A nanobody against the capsid protein of an unclassified RNA virus

The surface covered by the nanobody lay near the amino terminus of a capsid protein from unclassified RNA viruses ShiM-2016, represented here by what may be a single domain. It consisted of strands and neighbouring loops, with both hydrophobic and polar side chains. No binding was measured for this account, and every structure and effect in it was computed.

Target sequence: MSISLKDTKAAAVAYAIYRVRDNRAEYIGPAHSDLSKDMVILTSQAPKVTATSYGNRRSNLNVVQTTQVTTPVSSDQVKRDMKLDASASIPNGATLAQFKELTARLASALADDALVESFFLTGKIEY

Starting nanobody: QVQLQESGGGLVQPGGSLRLSCAASGTIIDETLMGWYRQAPGKERELVASINIDGETSYAESVEGRFTISRDNVKNTLYLQMNSLKPEDTAMYYCRDMLGGSWGQGTQVTVSS

Backbone model:
């Protein structure tokens, strides 16, 4: 089983299943090595049902890649990990149509280069 | 230190079969994530099949049902059985230790109609 994602050129990038333990699955991408990560990690917690609530499923999709950056003391490159997490808390019983309103808004935000640069890269939060 | 040597490629007609082998040293193939990749001329290298520590396998949609990845842990050798070959399967095939990042040198598979 694998996950196929897209790179910035819309080319397919396959992530192969490496390890599944408990509620966590780790997938390895083509750029991965001992010294450089290329991973997708999925986690999911089942809803905790109570007398008054059907609970929420809590899930996370984590994309991790190692990149190279300079330091304050040198223009030499060092390796640092970048991570992007998508977390969802979904009431048990919600429909796909209901949830897709959230995924559409998140996808459009992540596709907006100006927003991504100003928020994630420079920390602007007032628009 | 990790050495991966592919063999078993060749010329075959459509509908034929080939079995690729990858002899490994410097890594223990049942303690890592092993995979087969292929690269056709002018295209990016693509993952074809993988097998993890637990023996779970994964296949690209284009080869599922036709290709089978397997391993012999005594010989430390990875295999790719390729059946019902199509001209689209023509490529250089590479063995990889996907956790360590090491690649073999590749073996050519050519399917000519």
């Amino acid at each position: 089983m694998s996950i196929s994602l897209k790179d910035t050129k819309a080319a397919a990038v396959a992530y192969a299943i490496y390890r599944v333990r408990d509620n966590r699955a780790e997938y390895i991408g083509p750029a991965h090595s001992d010294l450089s990560k290329d991973m997708v990690i999925l986690t999911s917690q089942a809803p905790k049902v109570t007398a008054t609530s059907y609970g929420n499923r809590r899930s996370n999709l984590n994309v991790v890649q190692t990149t190279q950056v300079t330091t304050p003391v040198s223009s030499d490159q060092v390796k640092r990990d970048m991570k992007l997490d998508a977390s969802a808390s979904i009431p048990n019983g919600a429909t796909l149509a209901q949830f897709k309103e959230l995924t559409a808004r998140l996808a459009s935000a992540l596709a907006d280069d100006a927003l991504v640069e100003s928020f994630f890269l420079t920390g602007k939060i007032e628009y | 230190q990790v050495q991966l040597q592919e063999s078993g490629g060749g010329l075959v007609q459509p509908g034929g079969s080939l079995r690729l082998s990858c002899a490994a040293s410097g890594t223990i193939i049942d303690e890592t994530l092993m995979g087969w990749y292929r690269q056709a001329p002018g295209k990016e290298r693509e993952l074809v099949a993988s097998i993890n520590i637990d023996g779970e396998t994964s296949y690209a949609e284009s080869v599922e049902g036709r290709f089978t990845i397997s391993r012999d842990n005594v010989k430390n050798t990875l295999y790719l059985q390729m059946n019902s070959l199509k001209p689209e399967d023509t490529a250089m095939y590479y063995c990889r230790d996907m956790l360590g990042g090491s690649w073999g040198q590749g073996t050519q598979v050519t399917v000519s109609s």

Residues were numbered sequentially along each chain, without an antibody numbering scheme. Changes were made only in the nanobody, and each step was compared with the best design up to that point, called the template. The starting nanobody, which the model could not place reliably on the target, was the first template.

The first step, p.Leu99Asn in CDR3, was predicted to diminish binding. It exchanged a hydrophobic side chain for a small amide. Neither version had a dependable placement, so no particular contact could be blamed.

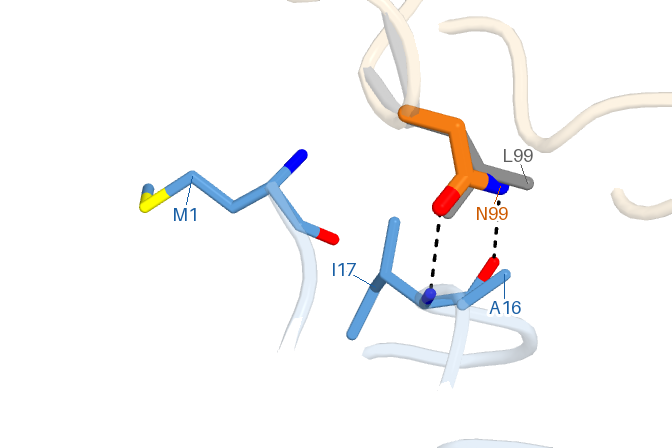
The change p.Leu99Asn near target Met1, Ala16 and Ile17, with the old binder laid onto the new pose, the old side chain gray, the new one orange and target residues blue. Here and below, any dashes link polar atoms that lie close in one sampled model; some don't hold up in repeat predictions, and the text doesn't count them.

With p.Ser58Gly/p.Met98Tyr, the design scored below the template in the model. CDR2 lost a hydroxyl while CDR3 traded a flexible side chain for an aromatic ring. The binding mode remained uncertain, and the two effects could not be separated.

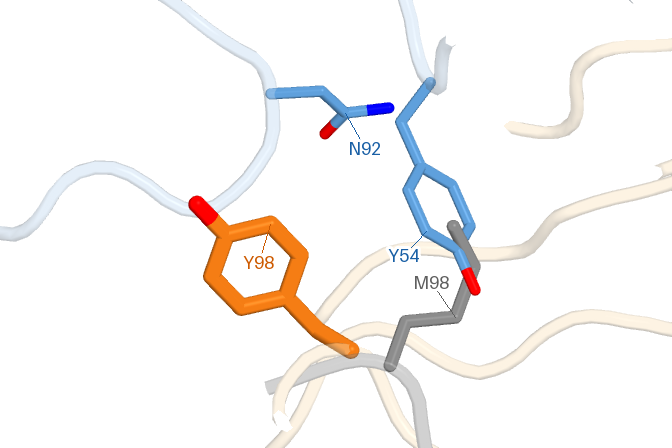
The change p.Met98Tyr near target Tyr54 and Asn92, with the old binder laid onto the new pose.

After p.Asp54Gln in CDR2, predicted binding was reduced. The change removed a negative charge and lengthened the side chain, but there were no trustworthy contacts before or after to explain the result.

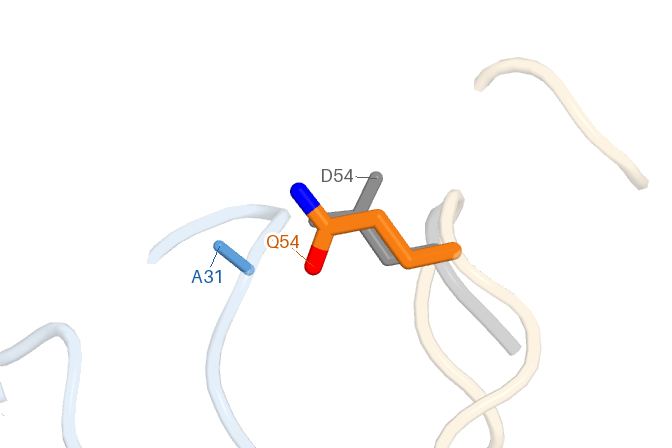
The change p.Asp54Gln near target Ala31, with the old binder laid onto the new pose.

The p.Ser58Arg variant was predicted to bind more weakly. A long, positively charged side chain in place of this small CDR2 residue left the nanobody's position unresolved.

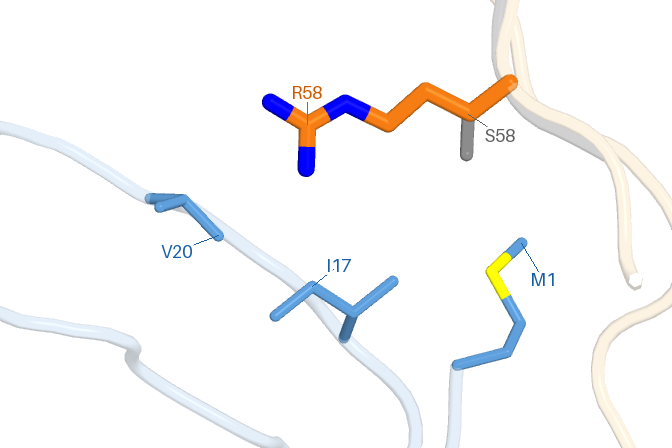
The change p.Ser58Arg near target Met1, Ile17 and Val20, with the old binder laid onto the new pose.

A nanobody carrying p.Arg96Trp in CDR3 was less likely to bind, by the model. Tryptophan offered more hydrophobic surface but gave up arginine's charge and most of its hydrogen-bond donors. No credible complex emerged.

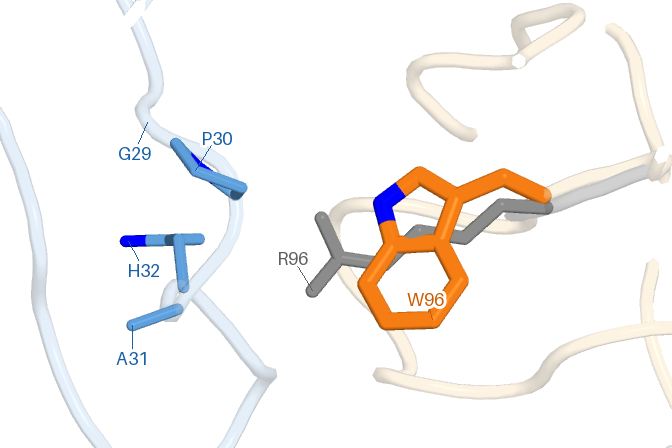
The change p.Arg96Trp beside target Gly29, Pro30, Ala31 and His32.

The change p.Ser50Asn in CDR2 also scored below the template in the prediction. One polar side chain replaced a smaller one, and with both placements uncertain the cause stayed unknown.

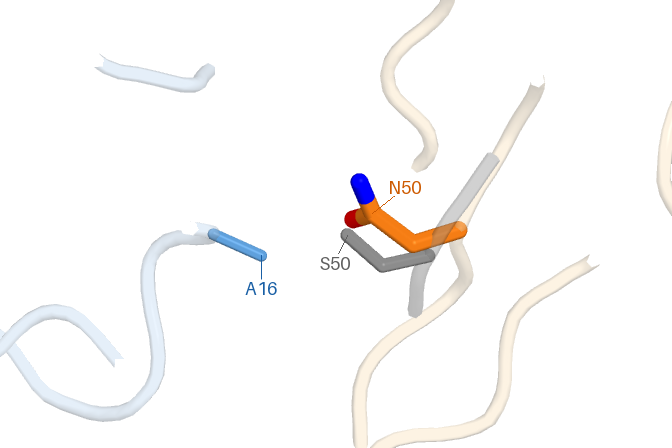
The change p.Ser50Asn beside target Ala16.

For p.Leu99Pro, predicted binding was reduced. Proline constrains the backbone and lacks an amide hydrogen, either of which might have mattered in CDR3, though no reliable structure showed it. The starting sequence remained the template.

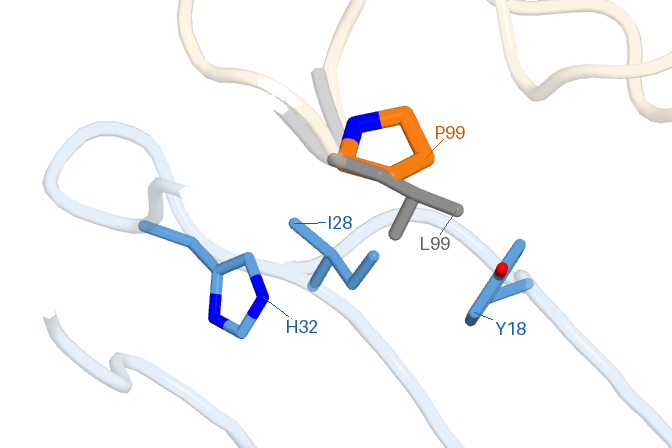
The change p.Leu99Pro beside target Tyr18, Ile28 and His32.

The combination p.Ser58Gly/p.Leu99Met was predicted to boost binding, and it became the template. The model now settled on a placement. Nanobody Met99 lay against target Tyr18 and Ile28, and its backbone formed a hydrogen bond with that of target Asp34, while nanobody Gly58 only grazed target Met1. A flexible, unbranched methionine plausibly fitted this hydrophobic patch better than leucine. Neither change was tested alone, however, so the credit belonged to the pair.

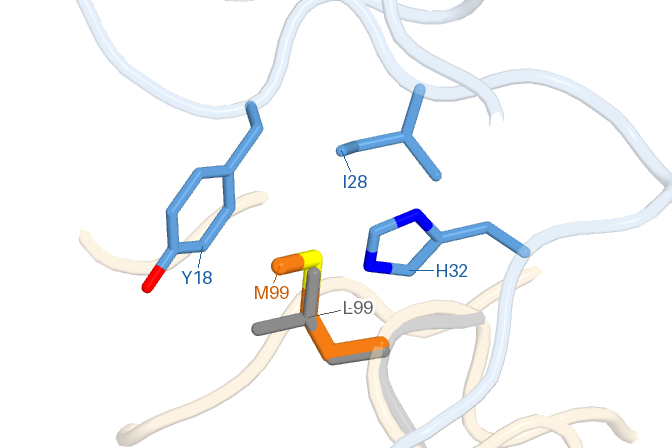
The change p.Leu99Met beside target Tyr18, Ile28 and His32.

Next, p.Leu33Phe/p.Gly101Ser was predicted to diminish binding sharply. In the template, Leu33 of CDR1 rested on target Tyr18 and Ile28, and Gly101 of CDR3 brushed target His32 and Ser33. The variant lost its defined placement. A phenyl ring may have crowded the patch shared with nanobody Met99, or serine may have disturbed the loop.

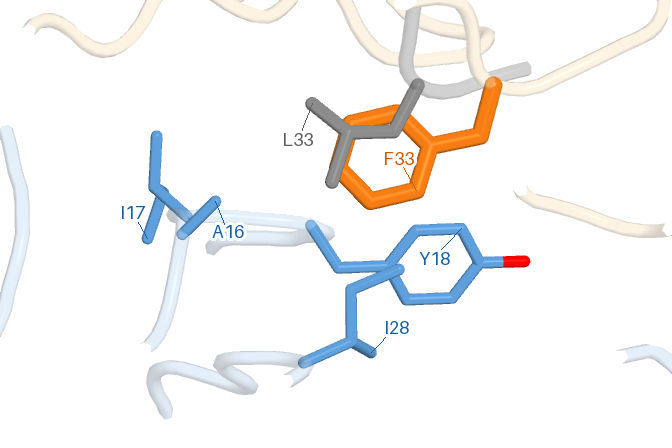
The change p.Leu33Phe beside target Ala16, Ile17, Tyr18 and Ile28.

With p.Arg96Asn, the nanobody was far less likely to bind, by the model. Its Arg96 had hydrogen-bonded to the backbone of target Pro30 and His32, whereas the asparagine variant could not be positioned with confidence. Arginine's long reach and multiple donors suit exposed backbone carbonyls. Asparagine was probably too short, and the earlier tryptophan would have been a poor substitute for such a donor group.

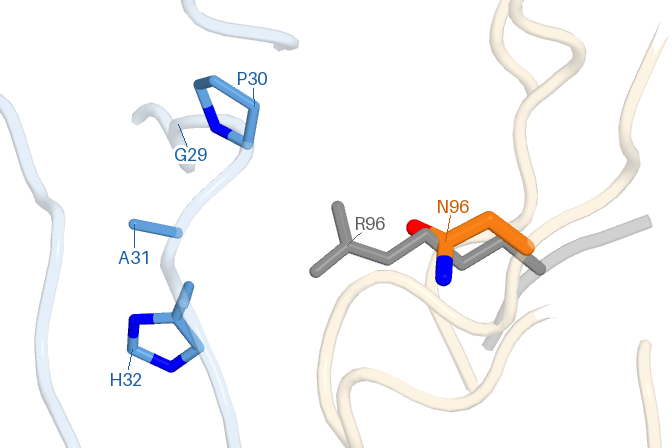
The change p.Arg96Asn beside target Gly29, Pro30, Ala31 and His32.

The pair p.Asn52Met/p.Gly100Tyr scored far below the template in the model. Asn52 of CDR2 had leaned on target Tyr18 and hydrogen-bonded to its backbone, and Gly100 of CDR3 had made a main-chain hydrogen bond with target Asp34. No dependable complex remained. Methionine could not have reproduced the amide's hydrogen bonding, but the bulk of tyrosine might equally have been responsible.

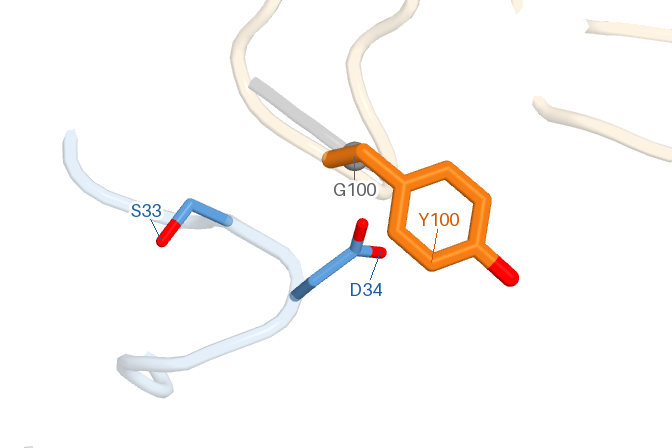
The change p.Gly100Tyr near target Ser33 and Asp34, with the variant laid onto the earlier design's pose.

Under p.Thr32Val/p.Gly58Ala, predicted binding was greatly reduced. Thr32 of CDR1 had no consistent contact with the target, and nanobody Gly58 had only skimmed target Met1, yet the placement became uncertain. These sparse contacts did not explain so large a loss. An effect of either change on loop shape was possible.

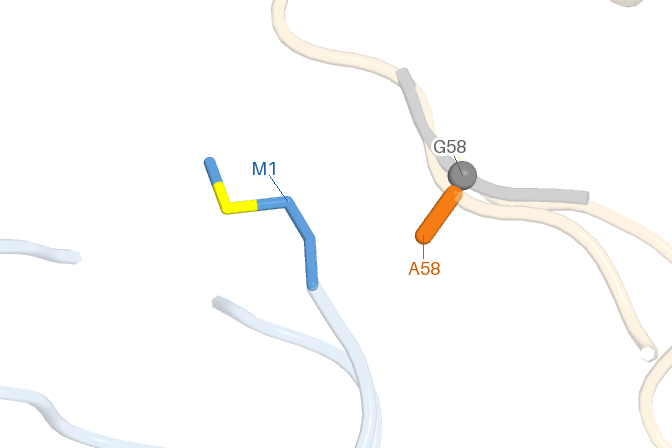
The change p.Gly58Ala beside target Met1.

The p.Met99Phe variant was predicted to bind much more weakly. Methionine had combined packing against target Tyr18 and Ile28 with a backbone bond to Asp34, while phenylalanine yielded no reliable arrangement. Hydrophobicity alone was evidently insufficient. Together with the leucine, asparagine and proline versions, this suggested a site suited to a long, pliable, nonpolar side chain.

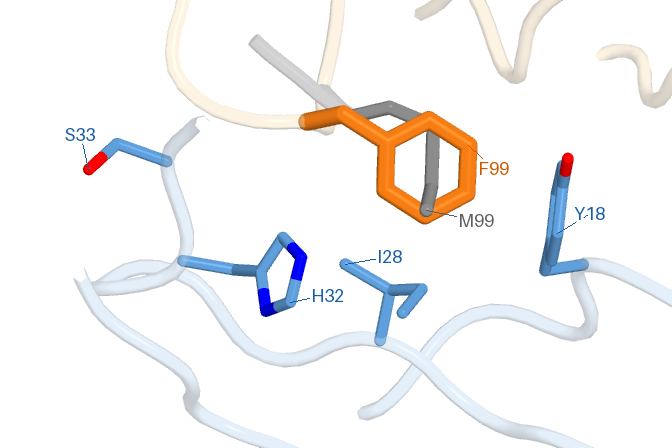
The change p.Met99Phe near target Tyr18, Ile28, His32 and Ser33, with the variant laid onto the earlier design's pose.

The change p.Gly100Met was predicted to boost binding greatly and was carried into the template. Nanobody residue 100 kept its main-chain hydrogen bond with target Asp34 and now also packed against that residue. Elsewhere, Ile53 of CDR2 came into contact with target Arg19. The added packing may have contributed, but replacing glycine also restricts the backbone, which could have steadied CDR3 in its bound shape.

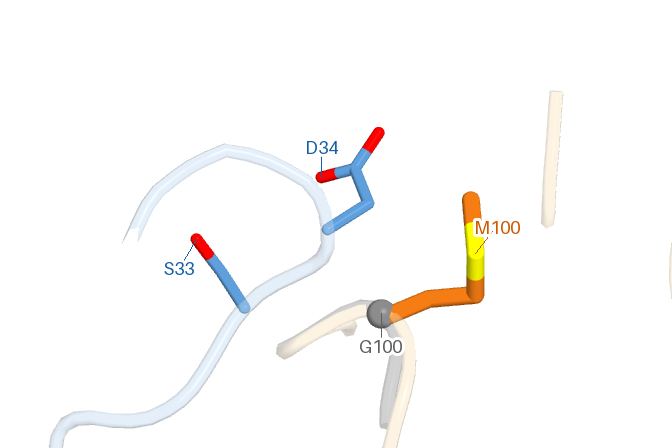
The change p.Gly100Met beside target Ser33 and Asp34.

With p.Ile53Pro, predicted binding was improved again, and this design became the template. Isoleucine had lain against target Arg19, whereas proline lay against target Tyr18. Proline rings often pack well on aromatic side chains, and the stiffer backbone may also have helped to hold the neighbouring nanobody Asn52 in place.

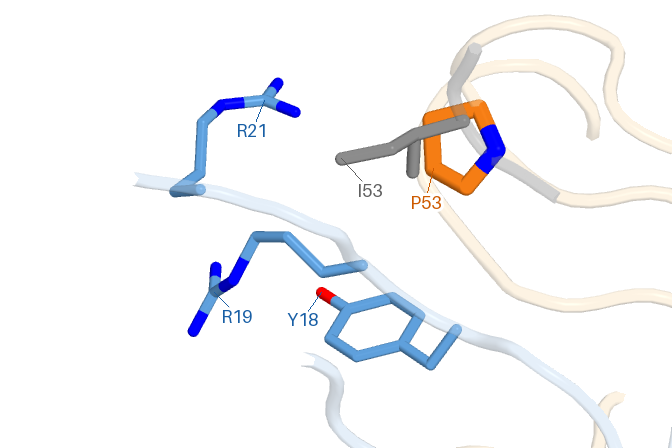
The change p.Ile53Pro beside target Tyr18, Arg19 and Arg21.

The p.Leu33Ile variant scored far below the template in the prediction. Leucine had touched target Tyr18 and Ile28; isoleucine kept Tyr18 but met Ala16 instead of Ile28. The two side chains are isomers, so the result pointed to shape. Branching closer to the backbone probably kept isoleucine from filling the same space, and a poor fit could also have contributed to the earlier result with phenylalanine.

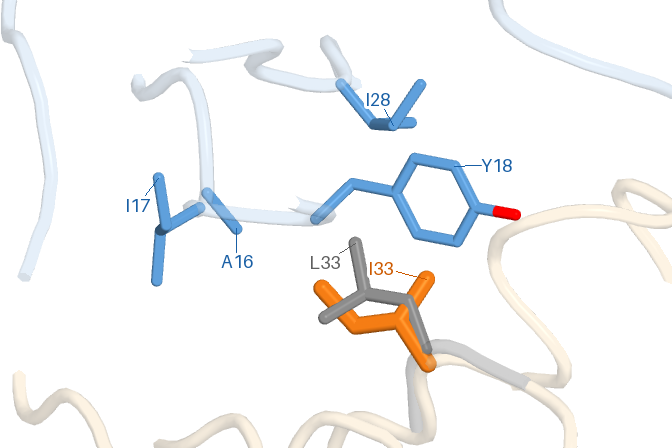
The change p.Leu33Ile beside target Ala16, Ile17, Tyr18 and Ile28.

After p.Glu56Ser in CDR2, the design was much less likely to bind, by the model. Glutamate had made only glancing contact with target Ile17 and Val20, but with serine the nanobody no longer had a well-defined position. The contacts did not account for this, although the lost charge or a shift in the loop might have.

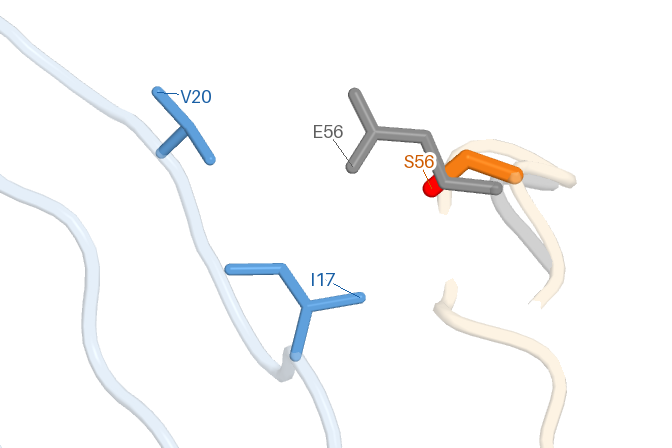
The change p.Glu56Ser near target Ile17 and Val20, with the variant laid onto the earlier design's pose.

With p.Met100Ser, predicted binding was essentially unchanged, and the template kept methionine. Serine preserved the main-chain hydrogen bond to target Asp34 without the side-chain packing. That packing therefore seemed dispensable, and the earlier gain more likely came from replacing a very flexible glycine. The tyrosine variant did not settle whether larger residues would fit, since it had carried a second change.

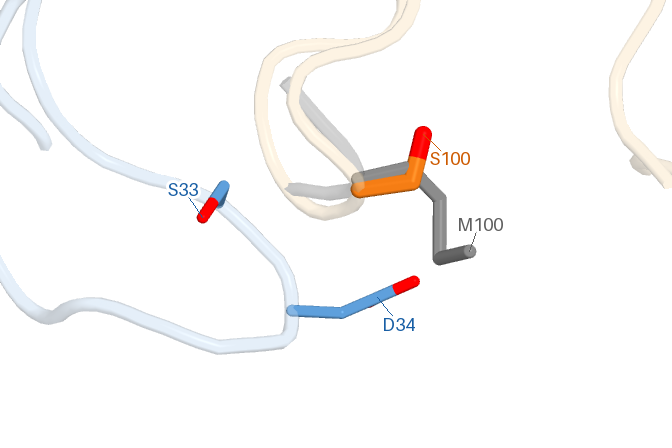
The change p.Met100Ser beside target Ser33 and Asp34.

The best design overall carried p.Ile53Pro/p.Ser58Gly/p.Leu99Met/p.Gly100Met. It was predicted to bind far more tightly than the starting nanobody, although the model had only moderate confidence in its interface.

Final nanobody: QVQLQESGGGLVQPGGSLRLSCAASGTIIDETLMGWYRQAPGKERELVASINPDGETGYAESVEGRFTISRDNVKNTLYLQMNSLKPEDTAMYYCRDMMMGSWGQGTQVTVSS

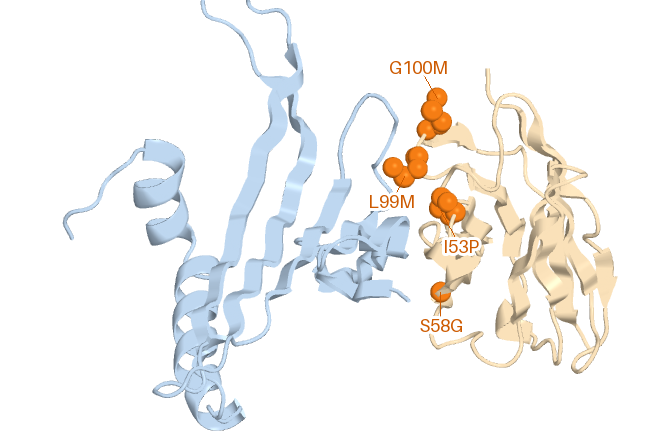
The whole final complex, with the target pale blue, the nanobody pale orange and the side chains that differ from the start as orange spheres.

The predictions favored a binder that covered the target's hydrophobic patch of Ala16, Tyr18 and Ile28 with well-fitted aliphatic side chains. Nanobody Leu33 and Met99 shared Tyr18 and Ile28, Pro53 added to the cover on Tyr18, and Met98 lay on Ala16 and Ile28. At the margins, framework Leu47 met target Ala14, and nanobody Thr57 made a main-chain hydrogen bond with target Met1, next to the Gly58 that had arrived with Met99.

Around this patch, the predictions favored hydrogen bonds to the target's backbone. These came from a long donor side chain, nanobody Arg96, to Pro30 and His32; from an amide, nanobody Asn52, to Tyr18; and from the main chain of nanobody residues 99 and 100 to Asp34. At position 100, methionine and serine served about equally, and methionine was much preferred to glycine.

The model argued against isoleucine at nanobody position 33, against phenylalanine, asparagine or proline at 99, and against replacing Arg96. Aromatic residues at 33, 98 and 100 also fared poorly, though only in paired changes. The predictions favored keeping Glu56 as well, a reminder that a residue with little visible contact was not necessarily free to change.